# Mutations in a nanobody designed against a bacterial glutaredoxin family protein

The target was a bacterial protein of the glutaredoxin family. The site comprised its strand from D61 to F65, the helical residues E47, K48 and R72, and the loop residues E51, Q52, F66 and N69.

Target sequence: MKSKVTIYSRHGCHLCDVMKDQVVQIQSDLQFTIEIIYIDKNIELEEKYGEQVPVIMIDGDIHDFFKLNETRFRKALTS

The binder was a 113-residue nanobody, numbered sequentially rather than by an antibody scheme.

Starting sequence: QVQLQESGGGLVQPGGSLRLSCAASGTTVSLDNMGWYRQAPGKERELVASILKDGYEYYAESVEGRFTISRDNVKNTLYLQMNSLKPEDTAMYYCRDHDTGSWGQGTQVTVSS

This is the structural model for those sequences.
């Protein structure tokens, strides 16, 4: 089964855009699906993730936020 | 489901140290994804340090090398060791459970110049 990578993002967020681009580039080498969830105008998601975006999850577990450690991310997906 | 209570704040001189504690309570307590935040007067709340399920630690650049996050799963307590404190570290400090979104009530740290 392929891992599911989820990114919580906000529109106009530079760090979010950097992380999304980085994950897409890694996807050329590794097999996983990407889901992008925007927290904009969602009070519950803004309360939960608004001070952490971007947040990246692997199979529902928080993996990283703000900046993606690529070596650690690749290791998590190949284990 | 998880209740968080910080302690260990206080008044300290520049260069001093403090150790903050965050006691987690509930029937099934997990410290898998935890963080420390701070909010200084007139500033937005910011992430200071976090520790993830696999033990990976993140530190804000402003505190790296001076602060250490740790947890004790027997005592269900998260810690923040703060060394070489500076006046700009003055803030209300909060612990947070990143899986549930729960916040503690906060503990004040004041570094007097």

All structures and affinity changes came from computational prediction, and none was measured. Each variant was built on and compared with the reference, the best design up to that point.

Initially, the nanobody's CDR2 loop formed salt bridges from K53 to target D61 and from D54 to target R72. CDR3 reached target E47, K48, Q52 and F65, and CDR1 residue N33 lay against target I62. In the framework, R45 paired with target E51, and L47 rested on target F65 and F66.

## CDR2 and the base of CDR3

With S50→M + R96→Y, predicted affinity fell. Binder R96 had hydrogen-bonded to the backbone of target E47 and K48 and to Q52, while S50 only grazed target F65. The variant could not be placed reliably. Tyrosine lacks arginine's array of hydrogen-bond donors, a possible cause, though the larger methionine may also have mattered.

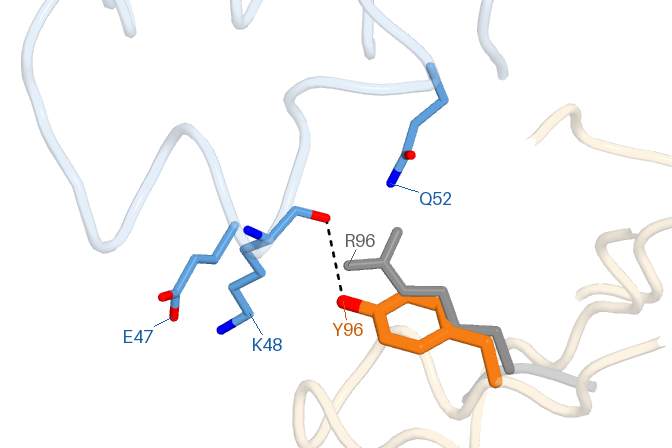
R96→Y near target E47, K48 and Q52, with the old side chain in gray, the new one in orange and target residues in blue. Only one of the repeated predictions is pictured each time, with dashes for its possible hydrogen bonds; a bond that most other predictions lack is treated as absent in the text.

D54→K + R96→K was expected to reduce affinity. No dependable complex emerged, but the chemistry suggested two problems. Lysine at 54 put a positive charge where aspartate had paired with target R72. At 96 it kept the charge but lacked the flat guanidinium group that lets arginine bridge several acceptors.

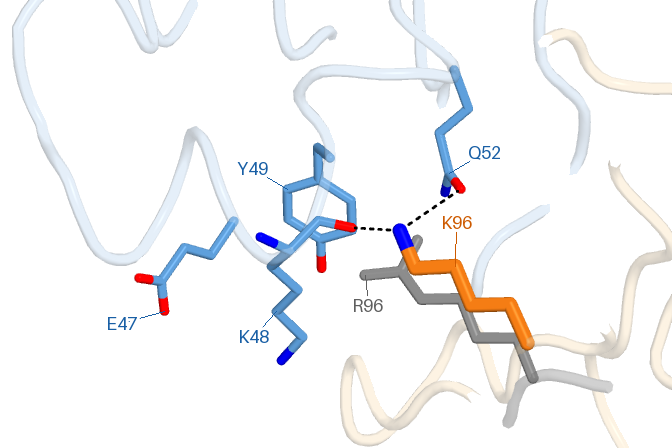
R96→K beside target E47, K48, Y49 and Q52.

Predicted affinity decreased for L52→M + K53→P. Binder L52 had lightly touched target residues I62 to F65 and R72, and K53 had paired with target D61. The new binding mode was uncertain. Proline cannot form that salt bridge and might also have distorted CDR2.

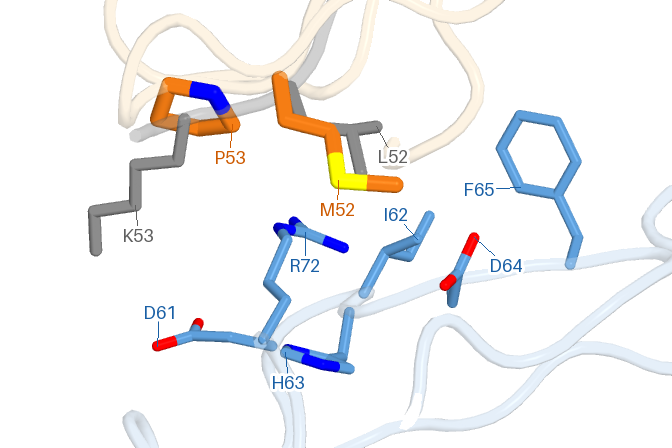
L52→M + K53→P laid onto the earlier design's pose, with target D61 to F65 and R72.

Y56→L + T100→S was also expected to reduce affinity. Binder Y56 had lain against target R72, whereas T100 hardly reached target K48. An aromatic ring offers arginine a flat face that leucine lacks, but without a trustworthy structure this explanation remained tentative.

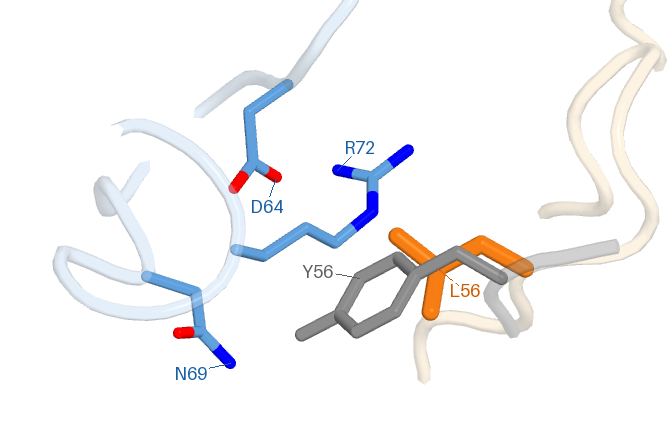
Y56→L near target D64, N69 and R72.

For L52→I + Y58→R, predicted affinity fell. The model did not settle on an arrangement for the complex. Binder Y58 had rested on target F66, and a charged side chain may have suited that nonpolar surface less well. Isoleucine also moved the branch point at 52 closer to the backbone.

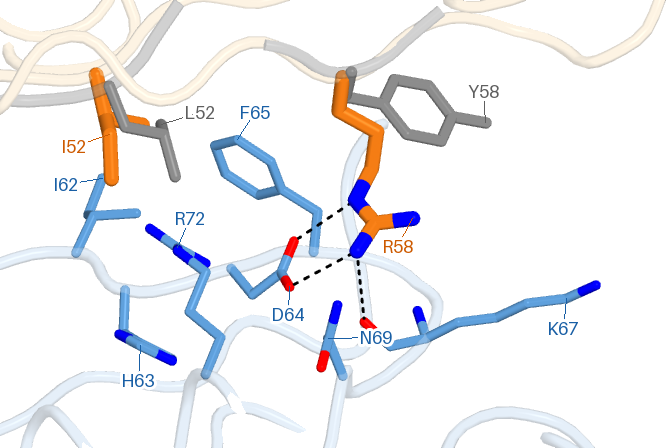
L52→I + Y58→R facing target I62 to F65, K67, N69 and R72.

## CDR1 and CDR2 along the target strand

D32→A + Y58→W was expected to enhance affinity, and this variant became the reference. Tyrosine at 58 had contacted target F66, whereas tryptophan covered both F65 and F66. Binder L52 also settled against target H63. The broader ring plausibly buried more aromatic surface. Position 32 had no persistent target contact before or after, although an indirect contribution could not be excluded.

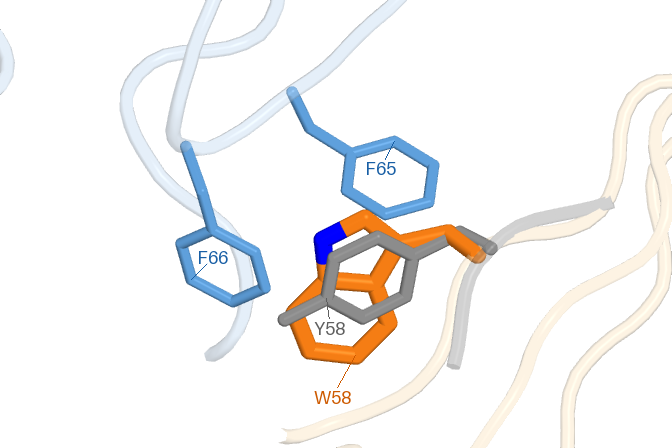
Y58→W beside target F65 and F66.

S30→R + E57→T left predicted affinity essentially unchanged, and the reference was kept. Neither position engaged the target steadily in either form, which may explain why the added arginine and the removed acid made little difference.

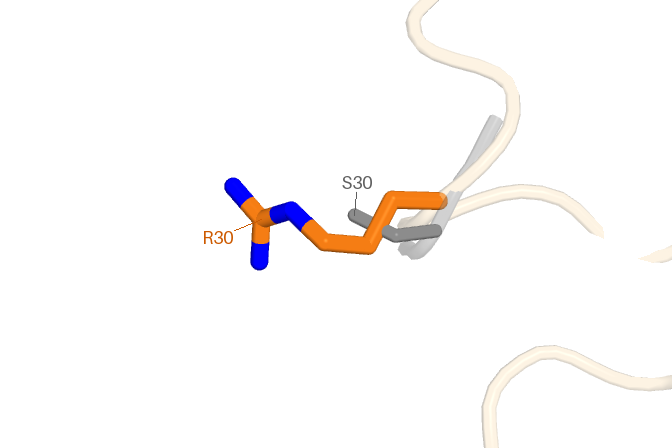
S30→R, with no target residue close enough to be drawn.

Predicted affinity fell sharply with L52→A + R96→T. Both replacements were much shorter, and the complex was poorly defined. Alanine probably could not fill leucine's place against target H63, nor threonine span the distance to target E47, K48 and Q52.

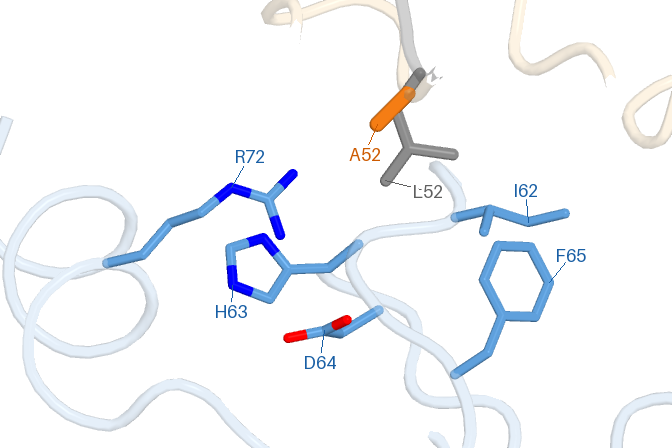
L52→A near target I62 to F65 and R72.

D54→E + Y56→F was expected to reduce affinity greatly. Both binder positions had engaged target R72, through a salt bridge and ring packing respectively. The mutations preserved the charge and the ring, yet gave no reliable structure. The acid's extra length or the missing hydroxyl may have mattered, but the contacts did not explain so large a change.

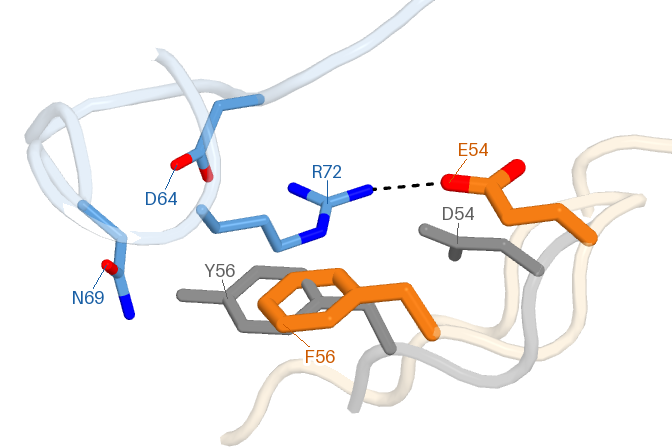
Y56→F + D54→E around target D64, N69 and R72.

A large decrease in predicted affinity followed N33→S + Y56→T. In the reference, binder N33 merely brushed target I62, while Y56 lay along target R72. Threonine offers that arginine far less surface, but the variant's placement was unresolved and a role for the serine remained possible.

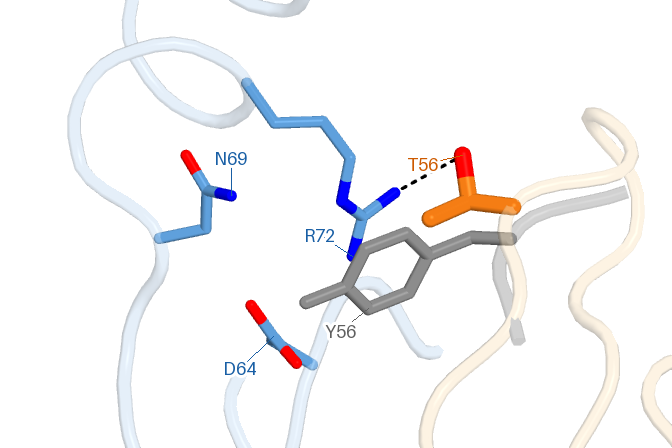
Y56→T with target D64, N69 and R72.

With D54→F + W58→S, predicted affinity decreased. The mutations removed both the acidic partner of target R72 and the ring covering target F65 and F66. Either loss could have been responsible, and no credible complex was available to distinguish them.

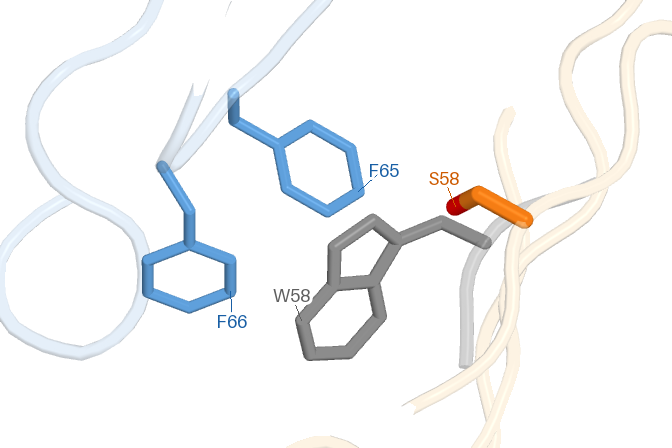
W58→S next to target F65 and F66.

## CDR3 and the surface around target F65

S50→V + R96→S was expected to reduce affinity. Valine turned a marginal contact with target F65 into real packing, and binder L52 gained contact with target I62. Serine at 96, however, made no lasting contact in place of arginine's hydrogen bonds to target E47, K48 and Q52. The added nonpolar packing apparently did not compensate.

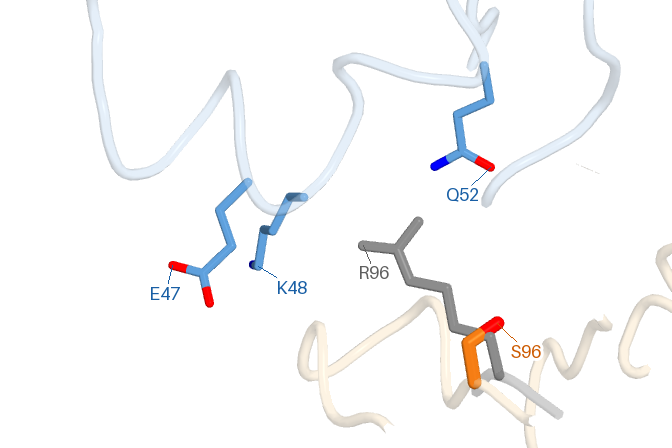
R96→S opposite target E47, K48 and Q52.

Predicted affinity rose sharply for E57→T + H98→M, which became the new reference. In the previous one, H98 had only skimmed target K48, Q52 and I62. Methionine instead packed against target F65, a good match for a flexible, nonpolar side chain. Position 57 stayed clear of the target, and E57→T had been part of a neutral variant, so methionine was the likelier cause, although it was never tested alone.

Other contacts shifted too. Binder N33 gained a hydrogen bond to target D61, while binder D99 came near that same acid, a potential repulsion. Binder L52 lost its packing on target H63, and R96 lost its bond to target Q52.

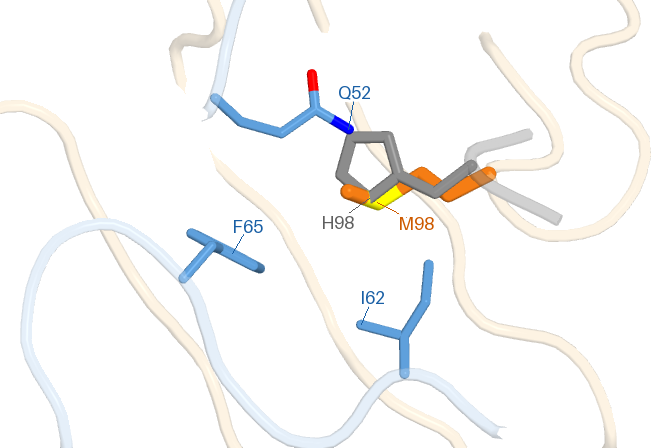
H98→M among target Q52, I62 and F65.

W58→Y + M98→D was expected to reduce affinity substantially. Both original side chains had contacted target F65, and the variant could not be positioned with confidence. Tyrosine offered a smaller ring, and aspartate placed a charge where it would probably be costly to bury.

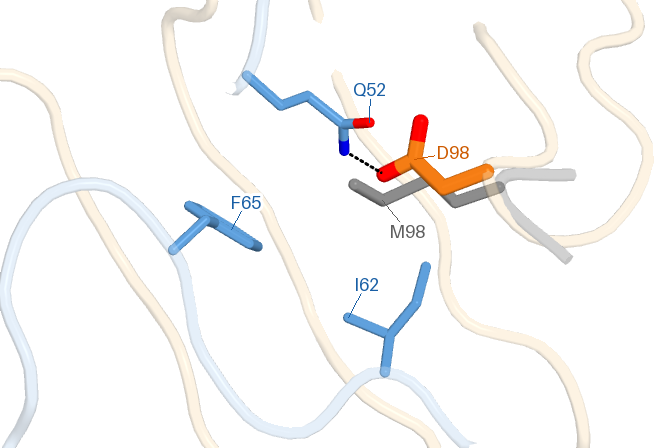
M98→D near target Q52, I62 and F65.

## The charged and aromatic edges of the site

Predicted affinity fell with Y56→D + T100→Q. Aspartate at 56 stayed against target R72 and added a salt bridge, while glutamine at 100 gave up threonine's faint contact with target K48. The contacts did not readily explain the decrease. Because binder D54 already paired with R72, another acid may have been worth less than the ring.

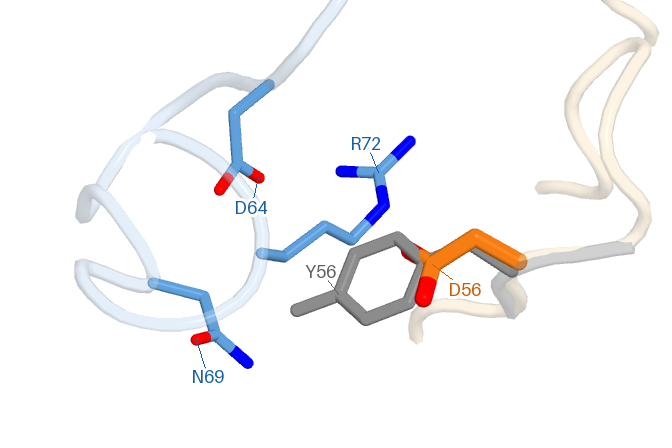
Y56→D beside target D64, N69 and R72.

For S50→R + D99→P, predicted affinity decreased steeply. Binder S50 by then sat against target F65, and D99 made a backbone hydrogen bond to target K48. The resulting complex was uncertain. Arginine may have crowded the phenylalanine, while proline, which is rigid and has no backbone NH, could have disturbed the bond to K48.

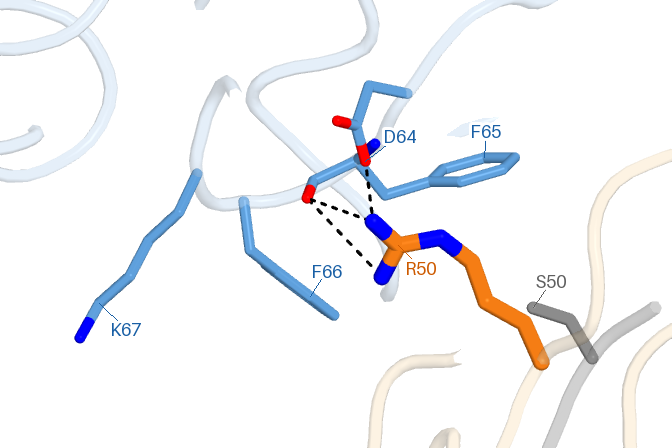
S50→R facing target D64, F65, F66 and K67.

Y56→P + W58→Y was expected to reduce affinity markedly. Proline still contacted target R72, but tyrosine reached only target F66, no longer F65. Binder N33 and Y37 lost their hydrogen bonds to target D61 and Q52 respectively, and L47 left target F65. In exchange, N33 and L52 moved onto F65, and Y37 bonded to the backbone of target E51. These shifts suggested a less favorable seating of the nanobody, to which either mutation could have contributed.

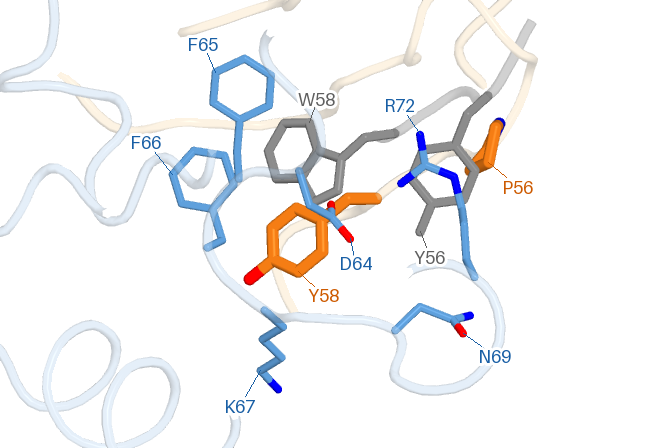
W58→Y + Y56→P with target D64 to K67, N69 and R72.

With D54→E + D99→R, predicted affinity dropped a long way. Glutamate kept the salt bridge to target R72. Arginine at 99 removed the like-charge pairing with target D61, but lost the backbone hydrogen bond to target K48 and only grazed that residue. That bond may have outweighed the repulsion. However, D54→E had also appeared in an earlier variant with a large predicted loss, so the longer acid may have carried its own cost.

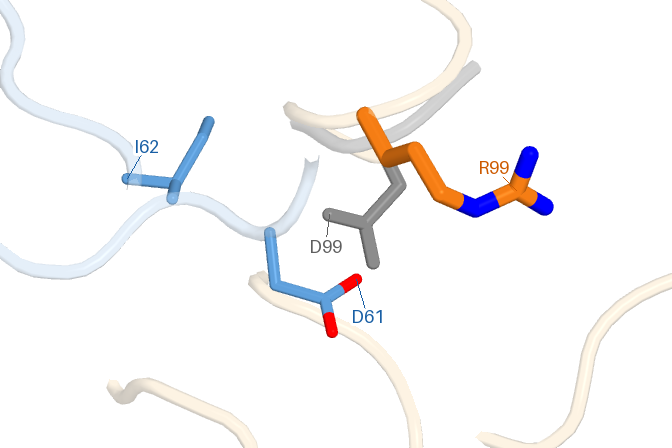
D99→R near target D61 and I62.

## The final interface

The best design carried D32→A + E57→T + Y58→W + H98→M. Its predicted affinity was far above that of the starting nanobody, and its interface was modelled with confidence.

Final sequence: QVQLQESGGGLVQPGGSLRLSCAASGTTVSLANMGWYRQAPGKERELVASILKDGYTWYAESVEGRFTISRDNVKNTLYLQMNSLKPEDTAMYYCRDMDTGSWGQGTQVTVSS

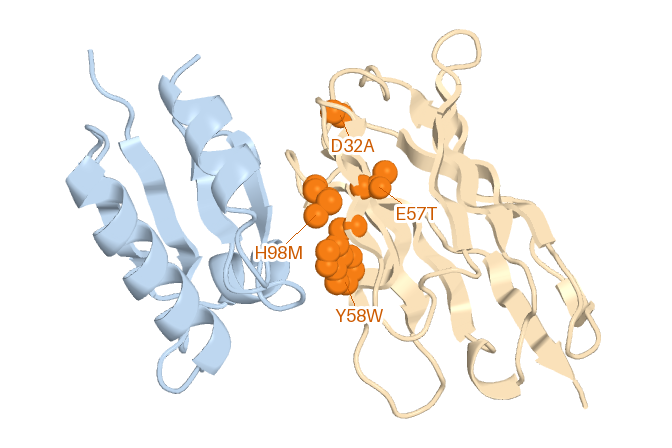
The whole final complex, with the target in pale blue, the binder in pale orange and side chains that differ from the start as orange spheres.

The predictions favored close coverage of target F65 and F66: a broad aromatic at binder position 58, a flexible nonpolar residue at 98, leucine at 47 and a small side chain at 50. Around this patch, they favored aspartate at 54 and tyrosine at 56 for target R72. Lysine at 53 and asparagine at 33 served target D61, while framework R45 and Y37 served target E51 and Q52. In CDR3, arginine at 96 bonded to the backbone of target E47 and K48, and D99 held K48 through a backbone hydrogen bond.

Because the mutations came in pairs, the preferences at single positions remained inferences. The predictions argued against replacing binder R96, D54, Y56, D99 or L52, shrinking W58, placing charges at 50, 58 or 98, and introducing proline into the contacting loops. Even conservative replacements and an extra salt bridge appeared in variants with lower predicted affinity, whereas both improved variants extended nonpolar packing onto target F65.